The surface that the binder covered lay where a helix of the target ran alongside its beta strands. The helix offered hydrophobic side chains set among charged ones, while a neighboring strand offered backbone groups for hydrogen bonding. The target was small ribosomal subunit protein bS6m from Jaculus jaculus, and the binder was a 123-residue nanobody.

Target sequence: MPRYELALLLKAMQRPETVAALKRTVEALLDRGAIVRNLESLGERTLPYKISAHSQKHRRAGYFLVDFYAPTTMVDSILDHLSRDTDVVRPTVVKHPLTQEVKECDGIVPVPLQEKLYSTKRSKK

Starting nanobody: QVQLVESGGGLVQAGGSLRLSCAASGAISSLYGVTWFRQAPGKEREFVAAVWFEDGSTTYLPSVKGRFTISRDNAKNTVYLQMSSLKPEDTAVYYCGGGKDYIFFGPNSVDYWGQGTQVTVSS

Backbone model:
Amino acid sequence: MPRYELALLLKAMQRPETVAALKRTVEALLDRGAIVRNLESLGERTLPYKISAHSQKHRRAGYFLVDFYAPTTMVDSILDHLSRDTDVVRPTVVKHPLTQEVKECDGIVPVPLQEKLYSTKRSKK
Amino acid sequence: QVQLVESGGGLVQAGGSLRLSCAASGAISSLYGVTWFRQAPGKEREFVAAVWFEDGSTTYLPSVKGRFTISRDNAKNTVYLQMSSLKPEDTAVYYCGGGKDYIFFGPNSVDYWGQGTQVTVSS
């Protein structure tokens, strides 16, 4: 199963409502055969522009990252489910960035971070 | 700062039952809840069930819902996983994990781990 990152923007809510929305998100992932590796909060953030979702405009959102494995065929179903959740401002799924060295790619030897892995070997073909 | 110790694993026939225990000690007031995970050989550690201490709410892996029950005994500072209707595919090492934050669904979201207890279900 490929590895993905879900960037989940939730509307600004109190902790009980935020926890409930995260539970629904995790359950939707599990129902579709996903294996959740990590879920973290990046805090409440001011959005670069107002986002309209579910008949409301949002200037601020709670930002969460979910690191998971899932069948490729289920990604659209995950996004469709999340887009119907009125507490979800925006769900976005991308392939998870590589976090480790890739040495056979002709000298990528990143000690530190994934940004160098992205820029050097795999994207510059 | 928090220590978790699992017990109750063993060998059981398919269709049988086991109750796993996760005893917590140390700074247990810092825990938001406990999650059970399991890991079969060659597989990723997967979520099984969680309980939030604040409101007692629970979440289950769909394949175990209706067969497994997570519960807490506050007097003993122990979380249980009652497993019924066990199947060979439930064979794994079961781990309890504790979270210092309200987010403790994945293995990398967990702050404290127990040592694991083996559950083996024979057909």
């Amino acid at each position: 199963m490929p590895r993905y990152e879900l960037a989940l923007l939730l509307k600004a809510m109190q902790r009980p409502e935020t926890v409930a929305a995260l539970k629904r998100t995790v359950e939707a992932l599990l129902d579709r055969g996903a294996i959740v590796r990590n879920l973290e909060s990046l805090g409440e953030r001011t959005l670069p522009y107002k986002i309209s979702a579910h008949s409301q405009k949002h200037r601020r959102a709670g930002y969460f990252l979910v690191d998971f494995y899932a069948p490729t065929t289920m990604v659209d179903s995950i996004l469709d489910h999340l887009s119907r959740d009125t507490d979800v401002v925006r769900p976005t799924v991308v392939k998870h960035p590589l976090t480790q060295e890739v040495k056979e790619c002709d000298g990528i030897v990143p000690v530190p971070l994934q940004e160098k892995l992205y820029s050097t070997k795999r994207s510059k073909k | 700062q928090v220590q978790l110790v699992e017990s109750g694993g063993g060998l059981v026939q398919a269709g049988g039952s086991l109750r796993l225990s996760c005893a917590a000690s140390g700074a247990i007031s810092s825990l938001y809840g406990v999650t059970w995970f399991r890991q079969a050989p060659g597989k990723e550690r997967e979520f099984v069930a969680a309980v939030w201490f604040e409101d007692g709410s629970t979440t289950y892996l769909p394949s175990v819902k209706g067969r497994f029950t997570i519960s807490r005994d506050n007097a003993k500072n122990t979380v249980y996983l009652q497993m019924s209707s066990l199947k060979p595919e439930d064979t794994a090492v079961y781990y309890c994990g504790g979270g210092k934050d309200y987010i403790f669904f994945g293995p990398n979201s967990v702050d404290y781990w127990g040592q694991g207890t083996q559950v083996t279900v024979s057909s």

No experiment stands behind what follows: the structures and binding outcomes were all computed. Residues are numbered sequentially along each chain, not by an antibody scheme.

In the starting model, the binder's CDR3 loop spanned the site. Its Y102 lay on the helix, I103 and F105 reached both helix and strand, and N108 paired its backbone with that of target R37. CDR2 and the framework added further contacts. Each mutant was made from the reference, meaning the best design so far, and compared with it.

The mutant with Y102->F and F105->L was a far weaker predicted hit than the reference. Binder Y102 had rested on target R15 and V19, and binder F105 on target K23, V26 and L39. The mutant could not be placed reliably, so its contacts were unknown, and this pair alone could not show which edit was responsible.

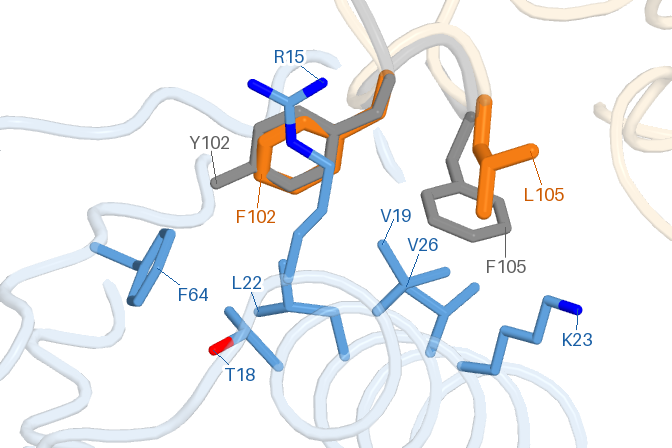
Y102->F and F105->L, overlaid on the earlier pose, with old side chains in gray, new ones in orange and target residues, including R15, V19, K23 and V26, in blue. In every panel, a dashed line is a polar contact in that particular model; the discussion ignores those that don't recur across predictions.

Taken alone, G106->I was predicted to bind less tightly than the reference. This CDR3 glycine had only grazed target V36, R37 and N38, and with isoleucine no dependable pose emerged. The loop as it stood may have had trouble accommodating a branched side chain.

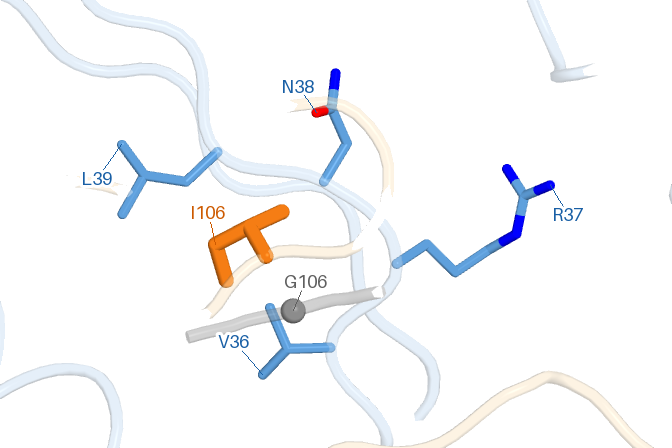
G106->I beside target V36, R37, N38 and L39.

Next came the binder carrying only Y102->F, which fell far short of the reference in modelled binding. The ring had lain against target R15 and V19, but the mutant's placement was uncertain. Removing the tyrosine hydroxyl was thus enough for a large loss, without any edit at binder position 105.

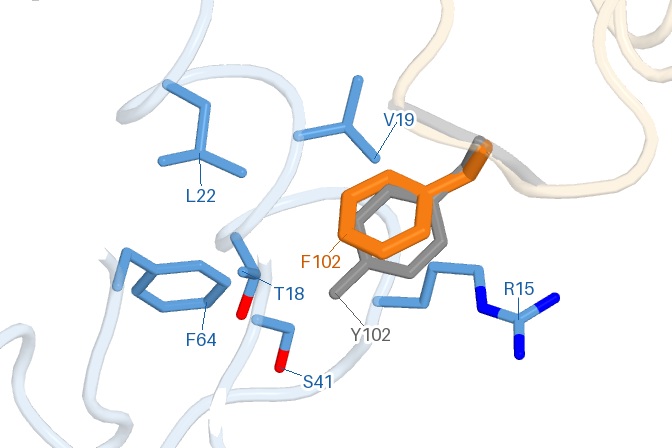
Y102->F, overlaid on the earlier pose, near target R15, V19, L22 and F64.

With I103->T, the binder was expected to bind the target more readily. The isoleucine had touched target L22, L39, E40, S41 and F64. Threonine kept only the contact with L39, but added a hydrogen bond to its backbone. Satisfying a polar group on the strand was plausibly worth more than the broader packing. This mutant became the reference.

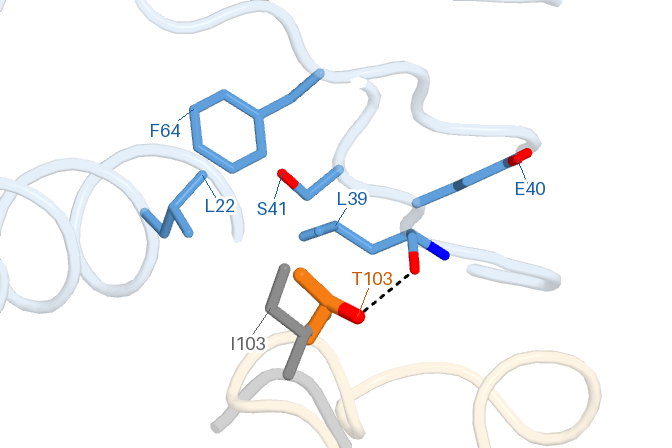
I103->T among target L22, L39, E40, S41 and F64.

The computed binding of the mutant with P107->E and N108->D fell below that of the reference. These CDR3 positions had lain against target R37 and N38. Both new acids formed salt bridges with R37, and the backbone pairing survived, so the contacts did not explain the loss. A salt bridge does not always repay the cost of stripping water from its charges.

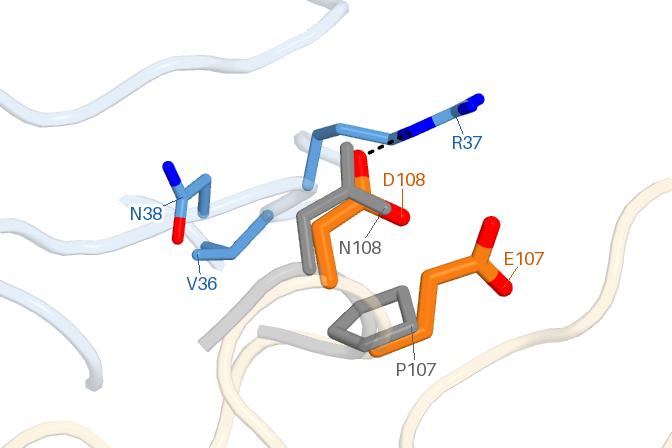
P107->E and N108->D beside target V36, R37 and N38.

What T103->I and G106->L produced was much weaker predicted binding. Binder position 103 gave up the hydroxyl suited to the backbone of target L39, while leucine replaced the glycine beside the strand. No trustworthy pose was found, and either edit could have contributed.

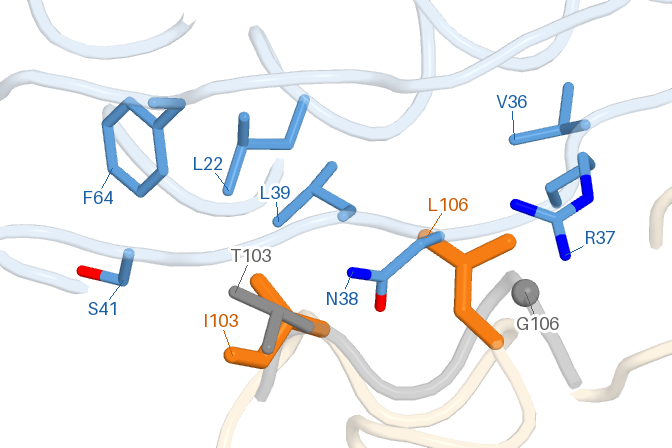
T103->I and G106->L near target L22, V36, N38 and L39.

The binder with G106->I, now alongside T103, was a far weaker hit than the reference in the predictions. Where glycine had hardly met the strand, isoleucine pressed against target V36, N38 and L39. However, binder Y32, W52 and Y102 lost their contacts with target R15, V19 and F64, respectively. The local gain seemed to come at the expense of the fit elsewhere.

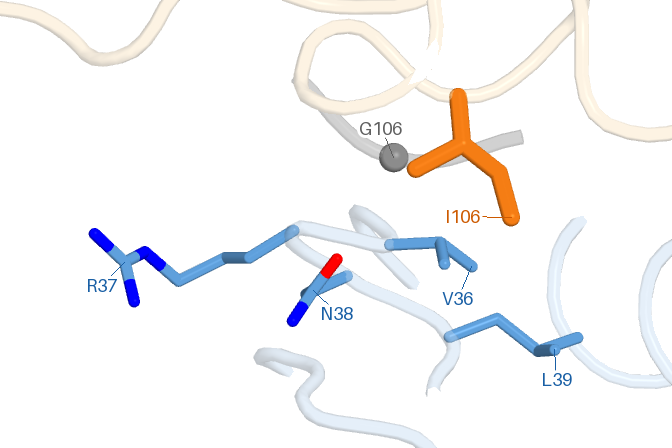
G106->I along the target strand from V36 to L39.

On its own in the T103 reference, Y102->F was modelled as binding much less tightly. Phenylalanine kept the tyrosine's contacts with target R15, V19, L22 and F64 and added T18, but binder T103 lost its hydrogen bond to target L39. Since this edit had also hurt before T103 was present, the hydroxyl may have helped to seat the loop more generally.

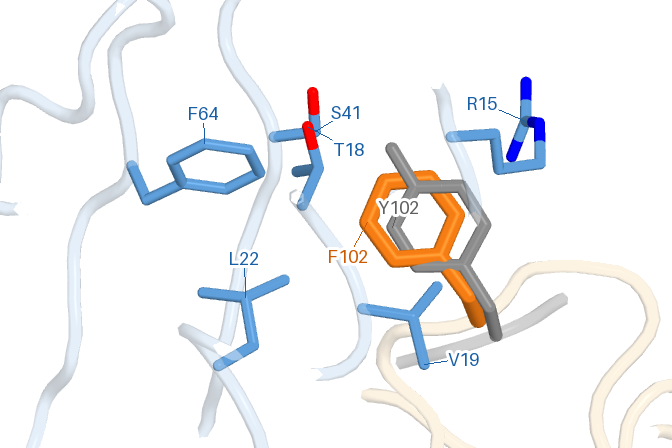
Y102->F among target R15, T18, V19, L22 and F64.

The mutant carrying Y102->V greatly underperformed the reference in predicted binding. Valine still reached target V19 and L22, but not R15 or F64. Binder T103 picked up target E40, while binder N108 lost its backbone bond to target R37. A small hydrophobic group apparently could not replace the tyrosine's long reach and polar tip.

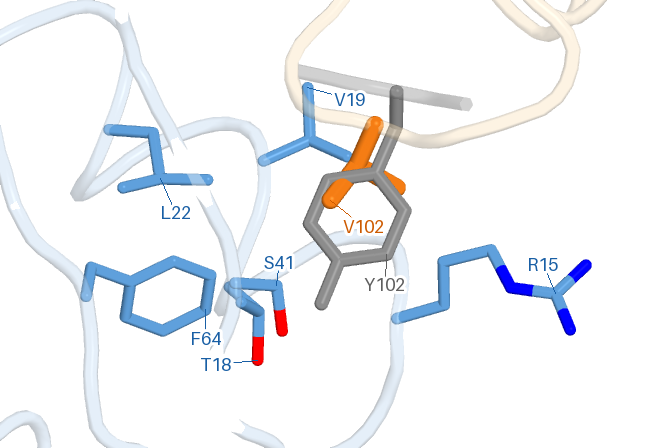
Y102->V near target R15, V19, L22 and F64.

Given W52->Y in CDR2, the binder was expected to bind less readily. Tryptophan had spanned target V19 and K23, whereas tyrosine met only V19. The hydrogen bonds from binder S57 to target K23 and from binder T103 to target L39 also disappeared. The larger ring probably covered this stretch of helix better.

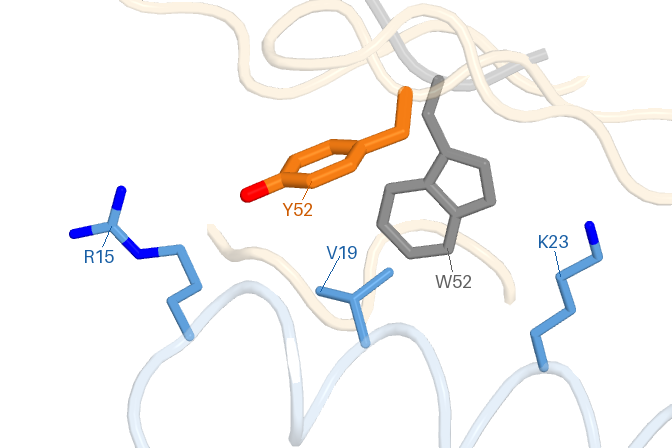
W52->Y facing target R15, V19 and K23.

The computed binding of the mutant with E54->D and F105->Y surpassed that of the reference. In CDR2, E54 had only brushed target R15, and aspartate made no lasting contact. Binder Y105 lay on target K23 and V26 just as phenylalanine had, and binder Y102 gained target T18. These small shifts did not single out either edit, and both were carried into the new reference.

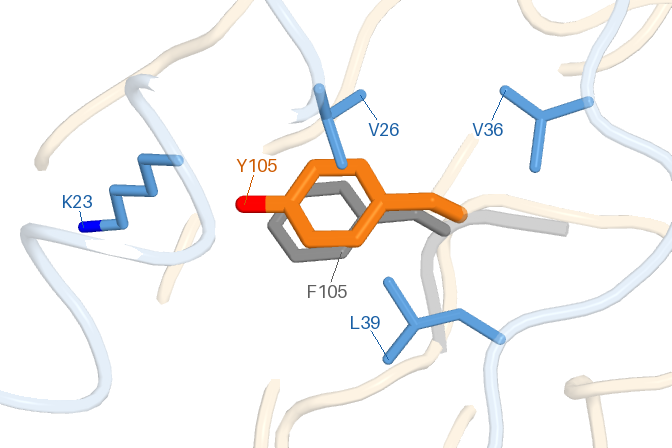
F105->Y beside target K23, V26, V36 and L39.

What T59->E and Y105->N yielded was far weaker modelled binding. Binder T59 had rested on target E27, and binder Y105 on target K23 and V26. Without a reliable pose for the mutant, the causes could only be inferred: an acid may have been repelled by E27, and asparagine offered no ring to cover the helix.

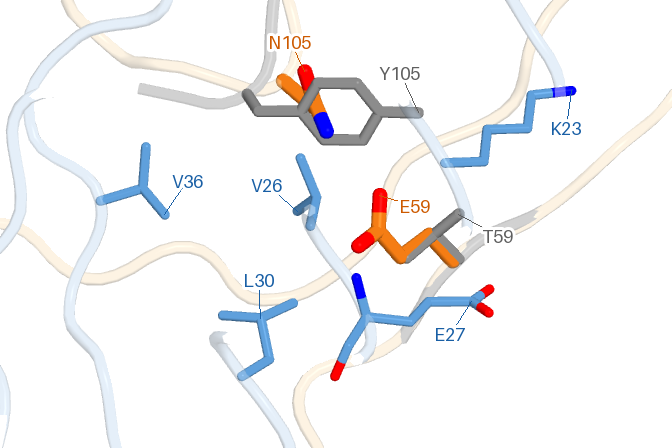
T59->E and Y105->N, overlaid on the earlier pose, near target K23, V26 and E27.

The mutant with T59->N and Y105->V was a much weaker predicted hit than the reference. Asparagine scarcely reached target K23 and E27, and valine touched target L39 instead of K23 and V26. Binder K65 gained a salt bridge to target E27 and binder T103 met target E40, but these apparently could not offset the lost packing on the helix.

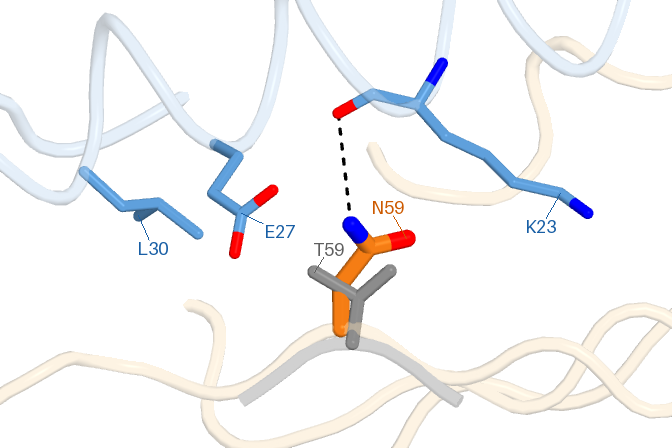
T59->N near target K23, E27 and L30.

Taken together, D55->E and T103->R were predicted to make binding far less tight. Binder D55 had formed a salt bridge with target K23, whereas glutamate merely skimmed target P16 and V19. Arginine lost the threonine's hydrogen bond and only brushed target L39 and E40, and binder Y102 lost contact with target R15. Each longer side chain had forfeited a polar interaction, so either might have mattered.

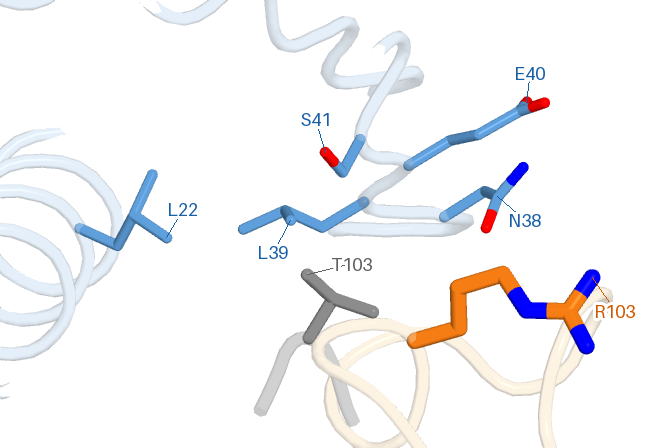
T103->R beside target L22, N38, L39, E40 and S41.

The binder carrying W52->F and Y105->T fell far behind the reference in computed binding. The old rings had together covered target V19, K23 and V26, and the mutant found no convincing placement. Shrinking both likely removed too much nonpolar surface from the helix contact.

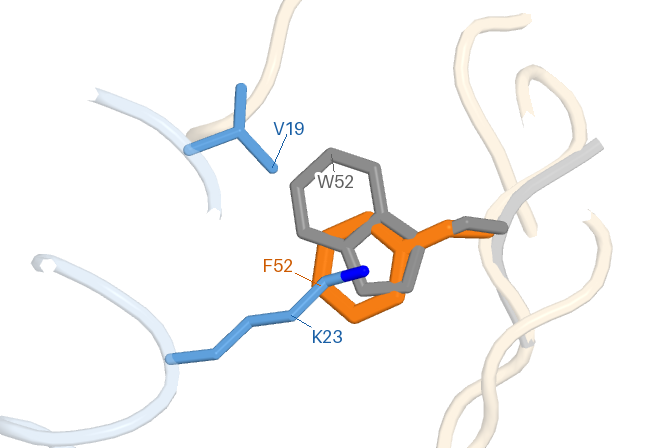
W52->F, overlaid on the earlier pose, beside target V19 and K23.

With P107->E, the binder was expected to bind much less readily. Proline had sat against target R37, which glutamate hardly touched despite its opposite charge. Both mutants with this edit had fared worse, suggesting that proline's rigidity helped to shape the loop.

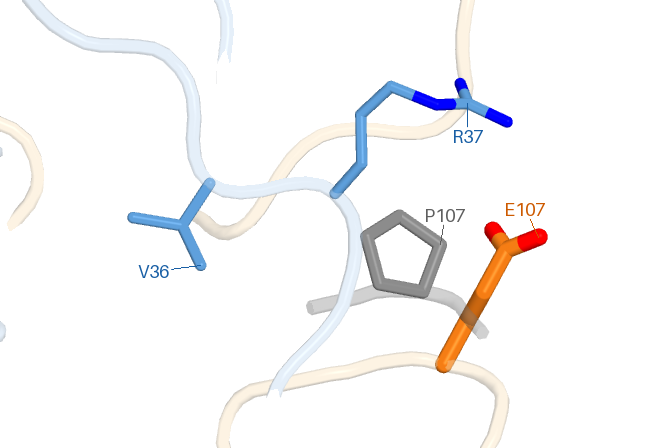
P107->E next to target V36 and R37.

The D101->P mutant's modelled binding was far below that of the reference. This CDR3 aspartate had made only glancing contact with target R15, and proline made no stable contact at all. The pose shifted, and binder Y32 lost its hydrogen bond to R15. Proline restricts the backbone, so it may have distorted the loop just ahead of binder Y102.

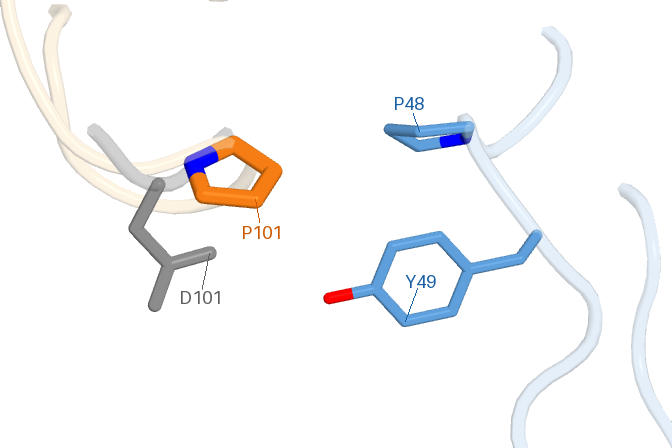
D101->P, with the old binder overlaid on the new pose, near target P48 and Y49.

What T59->L and G106->I produced was tighter predicted binding, and both edits were kept. Leucine lay on target E27 as threonine had. Isoleucine replaced glycine's faint contacts by packing against target V26, N38 and L39, bridging helix and strand, and binder E46 gained target I35. Binder Y32, W52 and Y102 lost their contacts with target R15, V19 and T18, respectively. Because G106->I had hurt in earlier backgrounds, its effect probably depended on binder L59, Y105 or D54, although no mutant separated these contributions.

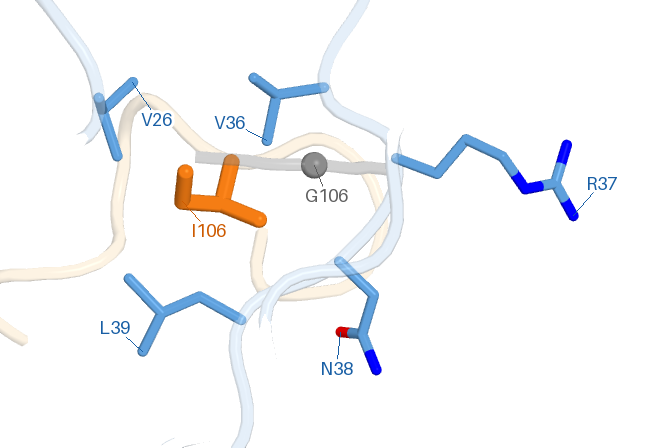
G106->I among target V26, V36, R37, N38 and L39.

That mutant was the best design overall, carrying E54->D, T59->L, I103->T, F105->Y and G106->I. It was predicted to bind far better than the start, and its interface was modelled with confidence.

Final nanobody: QVQLVESGGGLVQAGGSLRLSCAASGAISSLYGVTWFRQAPGKEREFVAAVWFDDGSTLYLPSVKGRFTISRDNAKNTVYLQMSSLKPEDTAVYYCGGGKDYTFYIPNSVDYWGQGTQVTVSS

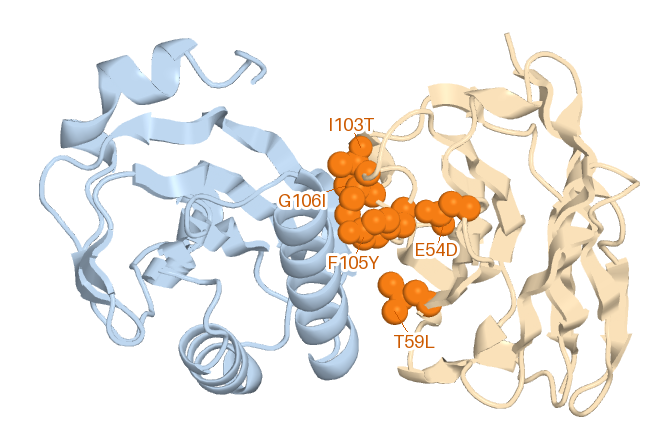
The final complex, with the target in pale blue, the binder in pale orange and side chains that differ from the start as orange spheres.

Against the target helix, the predictions favored large aromatic side chains on the binder: tyrosine at 102 over target R15, V19 and L22, tryptophan at 52 on target K23, and a ring at 105 on target V26. Along the strand, they favored binder P107 and N108, with backbone pairing to target R37. The framework supported this, with binder E44 forming a salt bridge to R37 and binder F47 and P62 covering target L30. Threonine was preferred at binder position 103, although its hydrogen bond was not evident in the final model. Isoleucine at 106 was favored only in the company of leucine at 59 and the earlier edits. The predictions argued against removing the hydroxyl of binder Y102, shrinking the aromatic rings, placing proline at 101, or putting acids into CDR3 simply because target R37 lay nearby.